User: How does an antibody grip a surface where acidic side chains lie among exposed hydrophobic ones? The target is a bacterial SnoaL-like domain protein, and the binder is an Fv.

Target: MDAEHTLLQRLRAANEAWTQGRPEEVAEFFHPSVVMAAPDGRVLVRGRVEMVQSFVDYAEGARTVRFEEFEHRVQVSGDTAVVSYLFEVEYVVLEEPGVNHVERGRELLVFARGGERDDWTVIWREQTPLDAPELD

Starting design: VH: QVQLQESGPGLVKPSETLSLTCSVSGASMRFGQWIWIRQPAGKGLEWIGRFYVGFWADYNPSLRSRVTMSVDTSKNQFSLKLTSVTAADTAVYYCARSLGFSINNVYLFYWGQGTLVTVSS VL: DIQMTQSPATLSASVGDRVSITCRASQSIGSFFAWYQQKPGKAPKLLIYKANILYSGVPSRFSGSGSGSEFTLTISSLQPDDFAIYYCQQSFSEPFTFGQGTKVEIK

Here is the predicted structure of the unmutated complex.
């Protein structure tokens, strides 16, 4: 199984986990020292514990209606890989279920592994929001 | 029912620090966005900044050097500090809440009732 | 900063009138746009988000239209409760700026 297939399988599994109410399972997707940054370089989340907590918080406050990922691009260089993809998520915030939310963006992920092992984990995460036309 | 209430001193001397707290009931602070807005007398609304899930903040560039926001989830409160105030900072200050996690698409679904802060010697 | 320009600044109208307020953004903002109503001594309240979606509890006489850089709030039959100041807001990029306001007052 080549590295690209492994990386995309891990991404799909992580996205399935948090969208289907299993947010703690994303822990294996992230390196302990992972960073989430804004496109301008500001650090938004630092470390796996806080990263996983953000998915737990989402799962406690919202319900995912639909999640799509597409237009994946993978670049592998030795023990480092970059994956970018587009996503669309539709969710309901539980405290106000009459308000529907659709978010679109591009996610950029930098993966690392330990030598020749297939233990790829994310060390850097970025999201760039995209304009989302009305769905109906 | 989500409710927001601003509190703090109504009078602040020039060059001092304005400090406000927003108390939240009916919602967890751990999801959604939390915002400060201000409105000078007879004028429009000015975005001050927002606090994201994950407890970071983005500030209006025109105020960024003087603004700090913070959160205390155990008290269900978030706070604003604005340093080196002048008469131009006299305004009604509002706290507000948005429901999503997106960096854009921020709409203010809930507002506090507002508190007037006057900067005067 | 994206500037939001409302017109008119003041609108005098009678109960039952159809009124419209426009808001123009200094650049295209898609549908990342909202309308708020503010009465004297009160906080603003959300009327419309994503340019045309009516917030829960807002009367159906309110509607929003537009996309890109020009947006319109319409009140189909003005009621006494509708005399207020109306603000537009872009939510495309920070800072999420507001228009200067349109006062709707009794003729």
């Amino acid at each position: 199984m080549d590295a690209e297939h492994t990386l995309l399988q891990r991404l799909r599994a992580a996205n399935e986990a948090w969208t289907q109410g299993r947010p703690e399972e994303v822990a294996e997707f992230f390196h302990p020292s992972v960073v989430m940054a804004a496109p301008d370089g500001r650090v938004l989340v630092r470390g796996r514990v806080e990263m996983v907590q953000s998915f737990v918080d989402y799962a406690e406050g919202a319900r995912t209606v639909r999640f799509e990922e597409f237009e994946h691009r993978v670049q592998v260089s030795g023990d480092t890989a970059v994956v970018s993809y587009l996503f669309e998520v539709e969710y309901v915030v539980l405290e106000e279920p009459g308000v529907n939310h659709v978010e679109r963006g591009r996610e950029l992920l930098v993966f690392a592994r330990g030598g020749e092992r297939d233990d790829w984990t994310v060390i850097w995460r970025e999201q760039t929001p995209l304009d989302a036309p009305e769905l109906d | 029912q989500v409710q927001l209430q601003e509190s703090g001193p109504g009078l602040v001397k020039p060059s001092e620090t304005l400090s406000l707290t927003c108390s939240v009931s009916g919602a967890s602070m751990r999801f959604g966005q939390w915002i400060w807005i201000r409105q000078p007398a007879g004028k429009g609304l000015e975005w001050i900044g927002r606090f994201y899930v994950g407890f970071w903040a983005d500030y209006n560039p025109s105020l960024r050097s003087r603004v700090t926001m913070s959160v205390d989830t155990s008290k269900n409160q978030f706070s604003l500090k604005l340093t080196s105030v002048t008469a131009a900072d006299t305004a009604v200050y509002y706290c507000a809440r948005s429901l999503g996690f997106s960096i854009n698409n921020v709409y203010l679904f809930y507002w506090g009732q507002g508190t007037l802060v006057t900067v005067s010697s | 900063d994206i500037q939001m320009t409302q017109s008119p600044a003041t609108l005098s109208a009678s109960v039952g009138d159809r009124v419209s307020i426009t808001c123009r953004a200094s650049q295209s903002i898609g549908s990342f746009f909202a309308w708020y109503q503010q009465k004297p001594g009160k906080a603003p309240k959300l009327l419309i988000y994503k340019a045309n979606i009516l917030y829960s509890g807002v009367p159906s006489r309110f509607s929003g239209s537009g996309s890109g850089s020009e947006f319109t709030l319409t009140i189909s039959s003005l009621q006494p409760d509708d005399f207020a100041i109306y603000y537009c807001q872009q939510s495309f990029s920070e800072p999420f700026t507001f228009g200067q306001g349109t006062k709707v007052e009794i003729k």

Advisor: It has to cover nonpolar surface across helix, strands and loops while leaving nearby carboxylates either solvated or paired. All structures and binding outcomes here come from computation, not measurement. Binder residues carry HC or LC for heavy or light chain, and all others belong to the target. Numbering is sequential along each chain.

User: What does LC Y49S do?

Advisor: Framework residue LC Tyr49 only grazes Val99 and Asn100. Predicted affinity is about the same with serine, so the start remains the working design. Serine makes no lasting contact, suggesting that the ring contributes little.

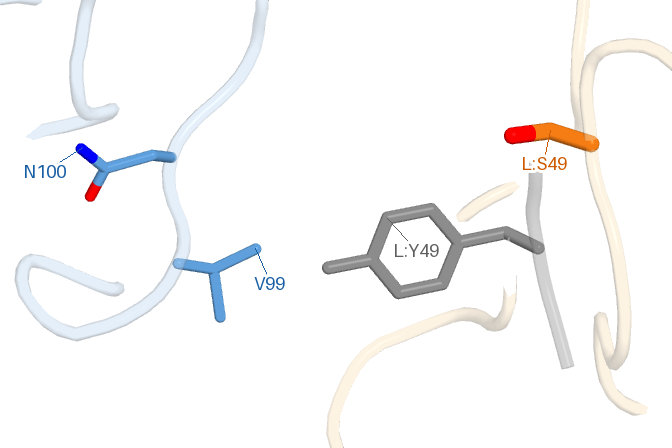
LC Y49S beside target Val99 and Asn100, with the old side chain gray, the new one orange and target residues blue. Only one of the repeated predictions is pictured each time, with dashes for its possible hydrogen bonds; only those that persist from model to model count as bonds in the text.

User: And HC F31W?

Advisor: HC Phe31, in CDR-H1, rests against Tyr58, Gly61, Ala62 and Val93. Computed binding goes down, and phenylalanine stays. Tryptophan keeps those neighbors and adds Tyr91, so the contacts alone don't explain the loss. The larger indole may fit less comfortably.

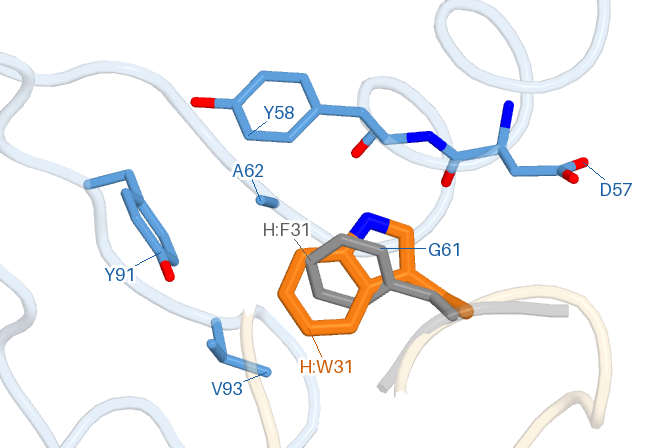
HC F31W with target Asp57, Tyr58, Gly61, Ala62, Tyr91 and Val93.

User: What about HC W56F/F101I?

Advisor: HC Trp56 in CDR-H2 touches Leu44, while HC Phe101 in CDR-H3 meets Tyr58 and Glu103. This variant is a better predicted binder and becomes the working design. HC Phe56 retains Leu44. HC Ile101 lies against Tyr58 and Tyr91, and its backbone hydrogen-bonds to Tyr91. A smaller side chain may let the loop settle better, despite LC Lys50 now approaching the like-charged Arg104, but neither substitution can be credited alone.

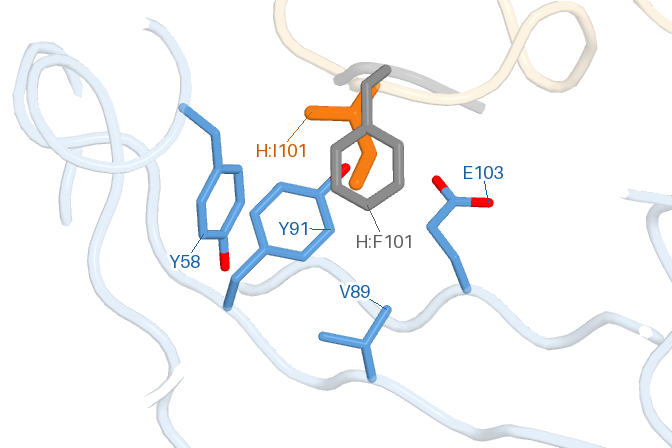
HC F101I with target Tyr58, Val89, Tyr91 and Glu103.

User: How does HC F55I/S102K fare?

Advisor: HC Phe55 in CDR-H2 covers Leu44, Val45 and Ser54, and HC Ser102 in CDR-H3 brushes Glu103 and Pro129. Predicted affinity falls sharply, so neither substitution is kept. Isoleucine loses Leu44, while lysine reaches Phe87 and Glu103 and hydrogen-bonds to the Arg104 backbone. The HC Ile101 bond to Tyr91 disappears, as do contacts of HC Leu99 with Glu95 and HC Phe109 with Val99. Accommodating the long lysine may displace CDR-H3.

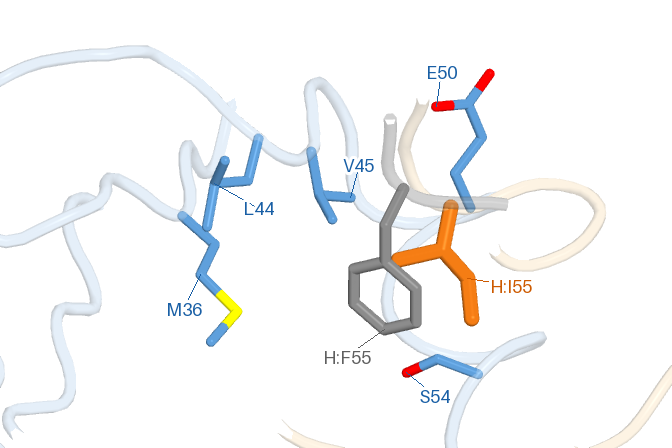
HC F55I with target Met36, Leu44, Val45, Glu50 and Ser54.

User: What happens with HC A27K/R30K/Y110N?

Advisor: In CDR-H1, HC Ala27 skims Glu95 and HC Arg30 forms salt bridges with Asp57 and Glu60. HC Tyr110 in CDR-H3 hydrogen-bonds to Glu96. The variant is a far poorer predicted binder and is set aside. HC Lys27 lies against Glu95, but HC Lys30 and HC Asn110 hardly reach the old partners. HC Val2 and HC Leu99 also leave Glu95, and LC Tyr55 loses its packing against Glu96. Weaker pairing with these carboxylates is a plausible cause.

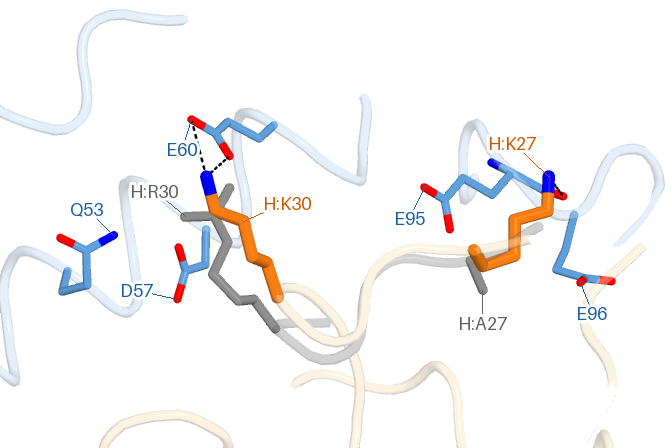
HC A27K/R30K with target Gln53, Asp57, Glu60, Glu95 and Glu96.

User: And HC N104L?

Advisor: HC Asn104 in CDR-H3 sits against Pro129. Computed binding is essentially unchanged, and asparagine stays. Leucine touches the same proline, apparently with no advantage. Elsewhere, HC Phe55 trades Ser54 for Met36, and LC Glu94 gains a salt bridge to Arg42.

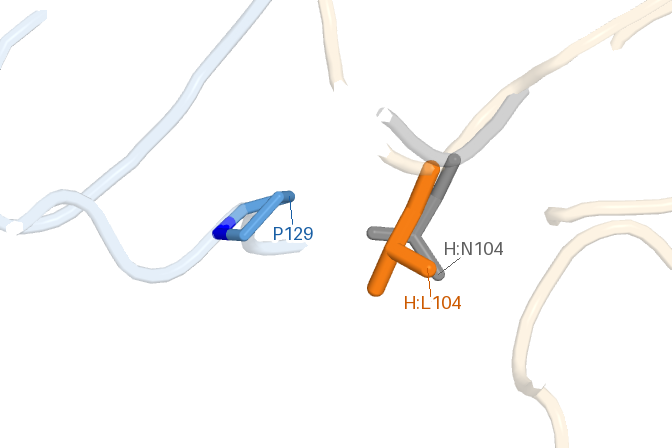
HC N104L beside target Pro129.

User: What about HC F56L/S102A with LC Y55R?

Advisor: HC Phe56 touches Leu44, and HC Ser102 lightly meets Glu103 and Pro129. LC Tyr55 in CDR-L2 contacts Val99 and Glu96, hydrogen-bonding to the latter. Predicted affinity holds about level, so the working design stands. HC Leu56 meets Val43 and pairs backbones with Leu44, the HC Ala102 backbone bonds to Glu103, and LC Arg55 forms a salt bridge with Glu96. HC Ile101 and HC Asn105 also engage Glu103, while Glu95 gains the HC Ser28 backbone but loses HC Val2 and HC Leu99. These changes may cancel out.

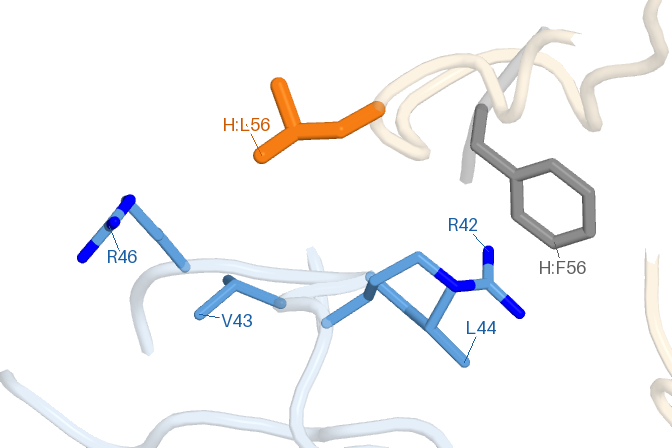
HC F56L with target Arg42, Val43, Leu44 and Arg46.

User: What does HC R97D do?

Advisor: HC Arg97 in CDR-H3 forms a salt bridge with Glu95. Predicted affinity decreases greatly, and arginine is retained. The variant cannot be placed reliably on the target, so its contacts are unknown. Reversing the charge probably turns attraction into repulsion.

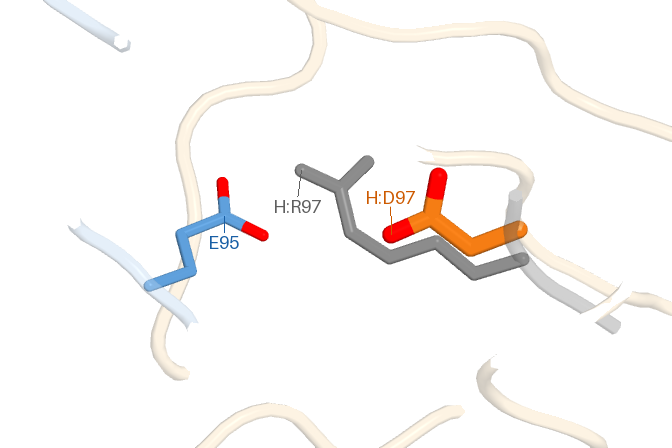
HC R97D beside target Glu95.

User: And HC S102W/F109I/Y110D?

Advisor: All lie in CDR-H3. HC Ser102 grazes Glu103 and Pro129, HC Phe109 covers Val99 and His101, and HC Tyr110 bonds to Glu96. Computed binding goes down steeply, and the variant is dropped. Tryptophan reaches Phe87, Val89, Glu103 and Gln127, but the other new residues make no stable contact. The HC Ile101 bond to Tyr91 is lost, HC Val2 and HC Leu99 leave Glu95, and HC Arg64 nears Arg42. Added bulk, lost rings and a new carboxylate near an acidic loop could each contribute.

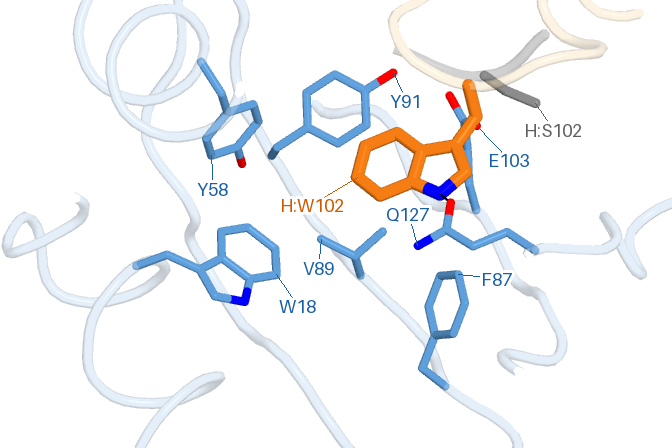
HC S102W with target Trp18, Tyr58, Phe87, Val89, Tyr91, Glu103 and Gln127.

User: How about HC I103Y with LC F32W/Y55H?

Advisor: HC Ile103 in CDR-H3 just reaches Ala38 and Leu44, LC Phe32 in CDR-L1 touches Asp131, and LC Tyr55 engages Glu96 and Val99. Predicted affinity rises, and all three substitutions enter the working design. HC Tyr103 settles against Ala38. LC Trp32 spans Pro129 and Asp131 and hydrogen-bonds to the latter, plausibly through the indole NH that phenylalanine lacks. LC His55 only brushes Glu96.

The CDR-H3 backbone also changes partners: HC Leu99 replaces HC Ile101 in bonding to Tyr91, while HC Ile101 and HC Ser102 bond to Glu103. Together these gains may outweigh lost packing against Glu95 and Val99, though individual contributions are unresolved.

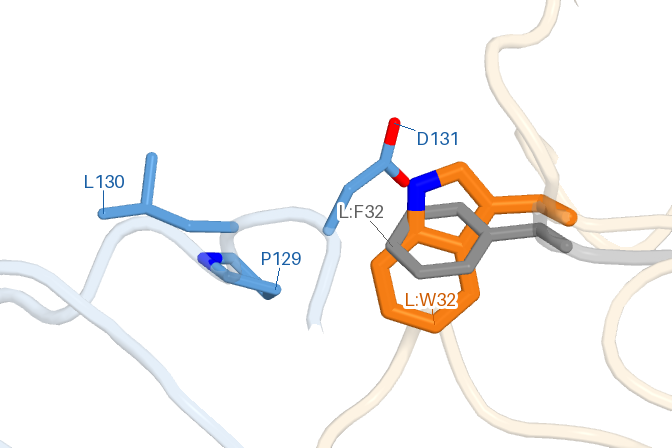
LC F32W with target Pro129, Leu130 and Asp131.

User: What comes of HC F55I with LC N52S?

Advisor: HC Phe55 now covers Leu44 and Val45, and LC Asn52 in CDR-L2 has no persistent partner. Computed binding hardly moves, so neither is adopted. Isoleucine touches Val45 and Ser54, and the serine remains free. This tolerance points toward the lysine as the problem in HC F55I/S102K, although the background differs.

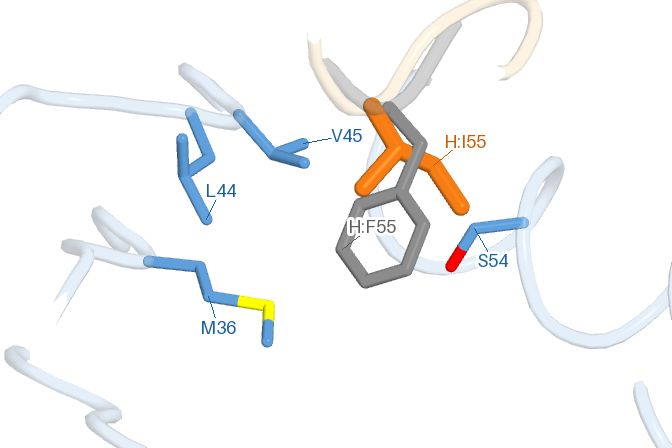
HC F55I with target Met36, Leu44, Val45 and Ser54.

User: And HC F31V/Y103Q?

Advisor: HC Phe31 spans Tyr58, Gly61, Ala62 and Val93, and HC Tyr103 meets Ala38. The result is a much poorer predicted binder, so both rings stay. Glutamine retains Ala38, but valine reaches only Gly61. The Tyr91 bond reverts from HC Leu99 to HC Ile101, HC Val2 leaves Glu95, and HC Tyr110 gains packing against Glu96. Underfilling the hydrophobic patch is a likely contributor.

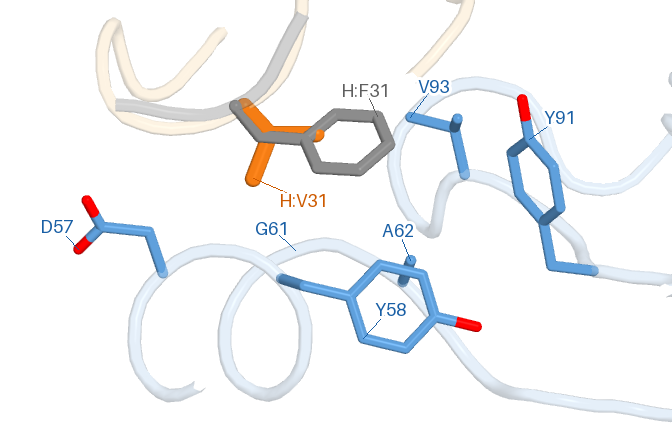
HC F31V with target Asp57, Tyr58, Gly61, Ala62, Tyr91 and Val93.

User: What about HC F31L/Y103I?

Advisor: These replace the same rings, on the patch around Gly61 and at Ala38. Predicted affinity decreases, leaving the working design as it is. Leucine holds Gly61 and Val93 but misses Tyr58 and Ala62, while isoleucine only skims Ala38, Arg42 and Leu44. Leucine covers more than valine, which may explain the milder loss, though the accompanying substitution differs too.

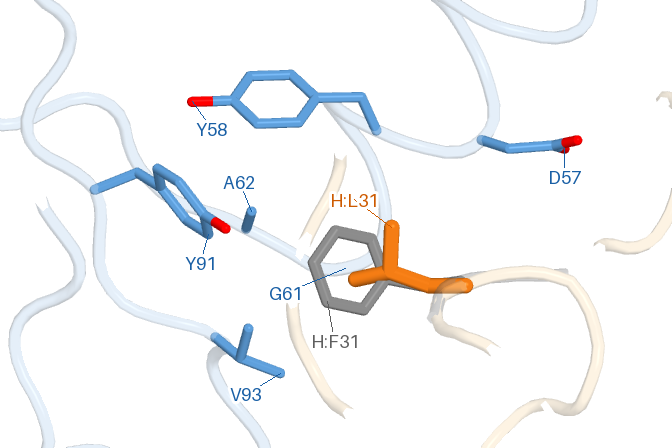
HC F31L with target Asp57, Tyr58, Gly61, Ala62, Tyr91 and Val93.

User: What does HC S28Y do?

Advisor: HC Ser28 in CDR-H1 has no regular contact with the target. Predicted affinity increases, and the substitution joins the working design. Tyrosine lies along Asp57 and Glu60 and hydrogen-bonds to Asp57, while HC Arg97 adds packing against Glu95. The longer side chain probably bridges a gap to the helix that serine cannot.

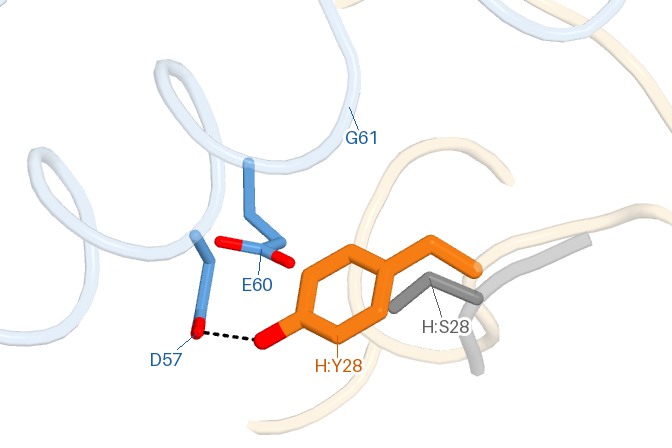
HC S28Y with target Asp57, Glu60 and Gly61.

User: Which design is best overall?

Advisor: The one carrying HC S28Y/W56F/F101I/I103Y and LC F32W/Y55H. It is a far better predicted binder than the start, with a confidently modelled interface.

Final design: VH: QVQLQESGPGLVKPSETLSLTCSVSGAYMRFGQWIWIRQPAGKGLEWIGRFYVGFFADYNPSLRSRVTMSVDTSKNQFSLKLTSVTAADTAVYYCARSLGISYNNVYLFYWGQGTLVTVSS VL: DIQMTQSPATLSASVGDRVSITCRASQSIGSWFAWYQQKPGKAPKLLIYKANILHSGVPSRFSGSGSGSEFTLTISSLQPDDFAIYYCQQSFSEPFTFGQGTKVEIK

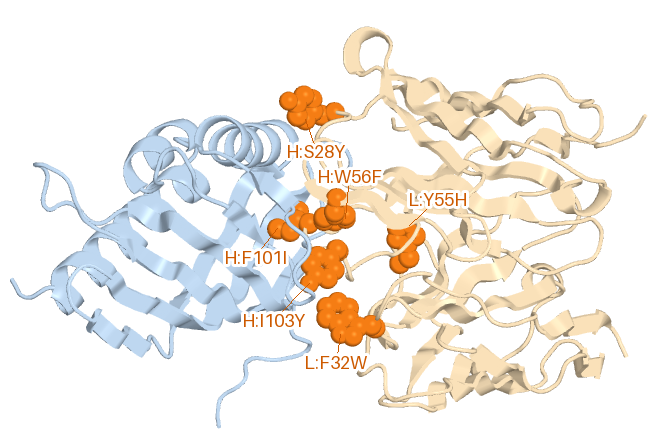
The whole final complex, with the target pale blue, the binder pale orange and side chains that differ from the start as orange spheres.

User: So what does this target want from a binder?

Advisor: The predictions favor closely sized hydrophobic residues on the target patch around Tyr58, Tyr91 and Val93, supplied by HC Phe31, HC Leu99 and HC Ile101. Around it, they favor cations and hydrogen-bonding aromatics facing carboxylates: HC Arg97 at Glu95, HC Arg30 and HC Tyr28 at Asp57, HC Tyr110 at Glu96, and LC Trp32 at Asp131. A small residue at HC 102 appears to suit backbone bonding to Glu103, while HC Tyr103 covers Ala38 and Pro39. Single substitutions support the choices at HC 28, 31 and 97, whereas the rest are inferred from combined changes or contacts.

The predictions argue against an acid at HC 97, a larger or smaller residue at HC 31 and, less directly, bulk at HC 102 or removal of HC Tyr110. LC 49, HC 55 and HC 104 appear more forgiving.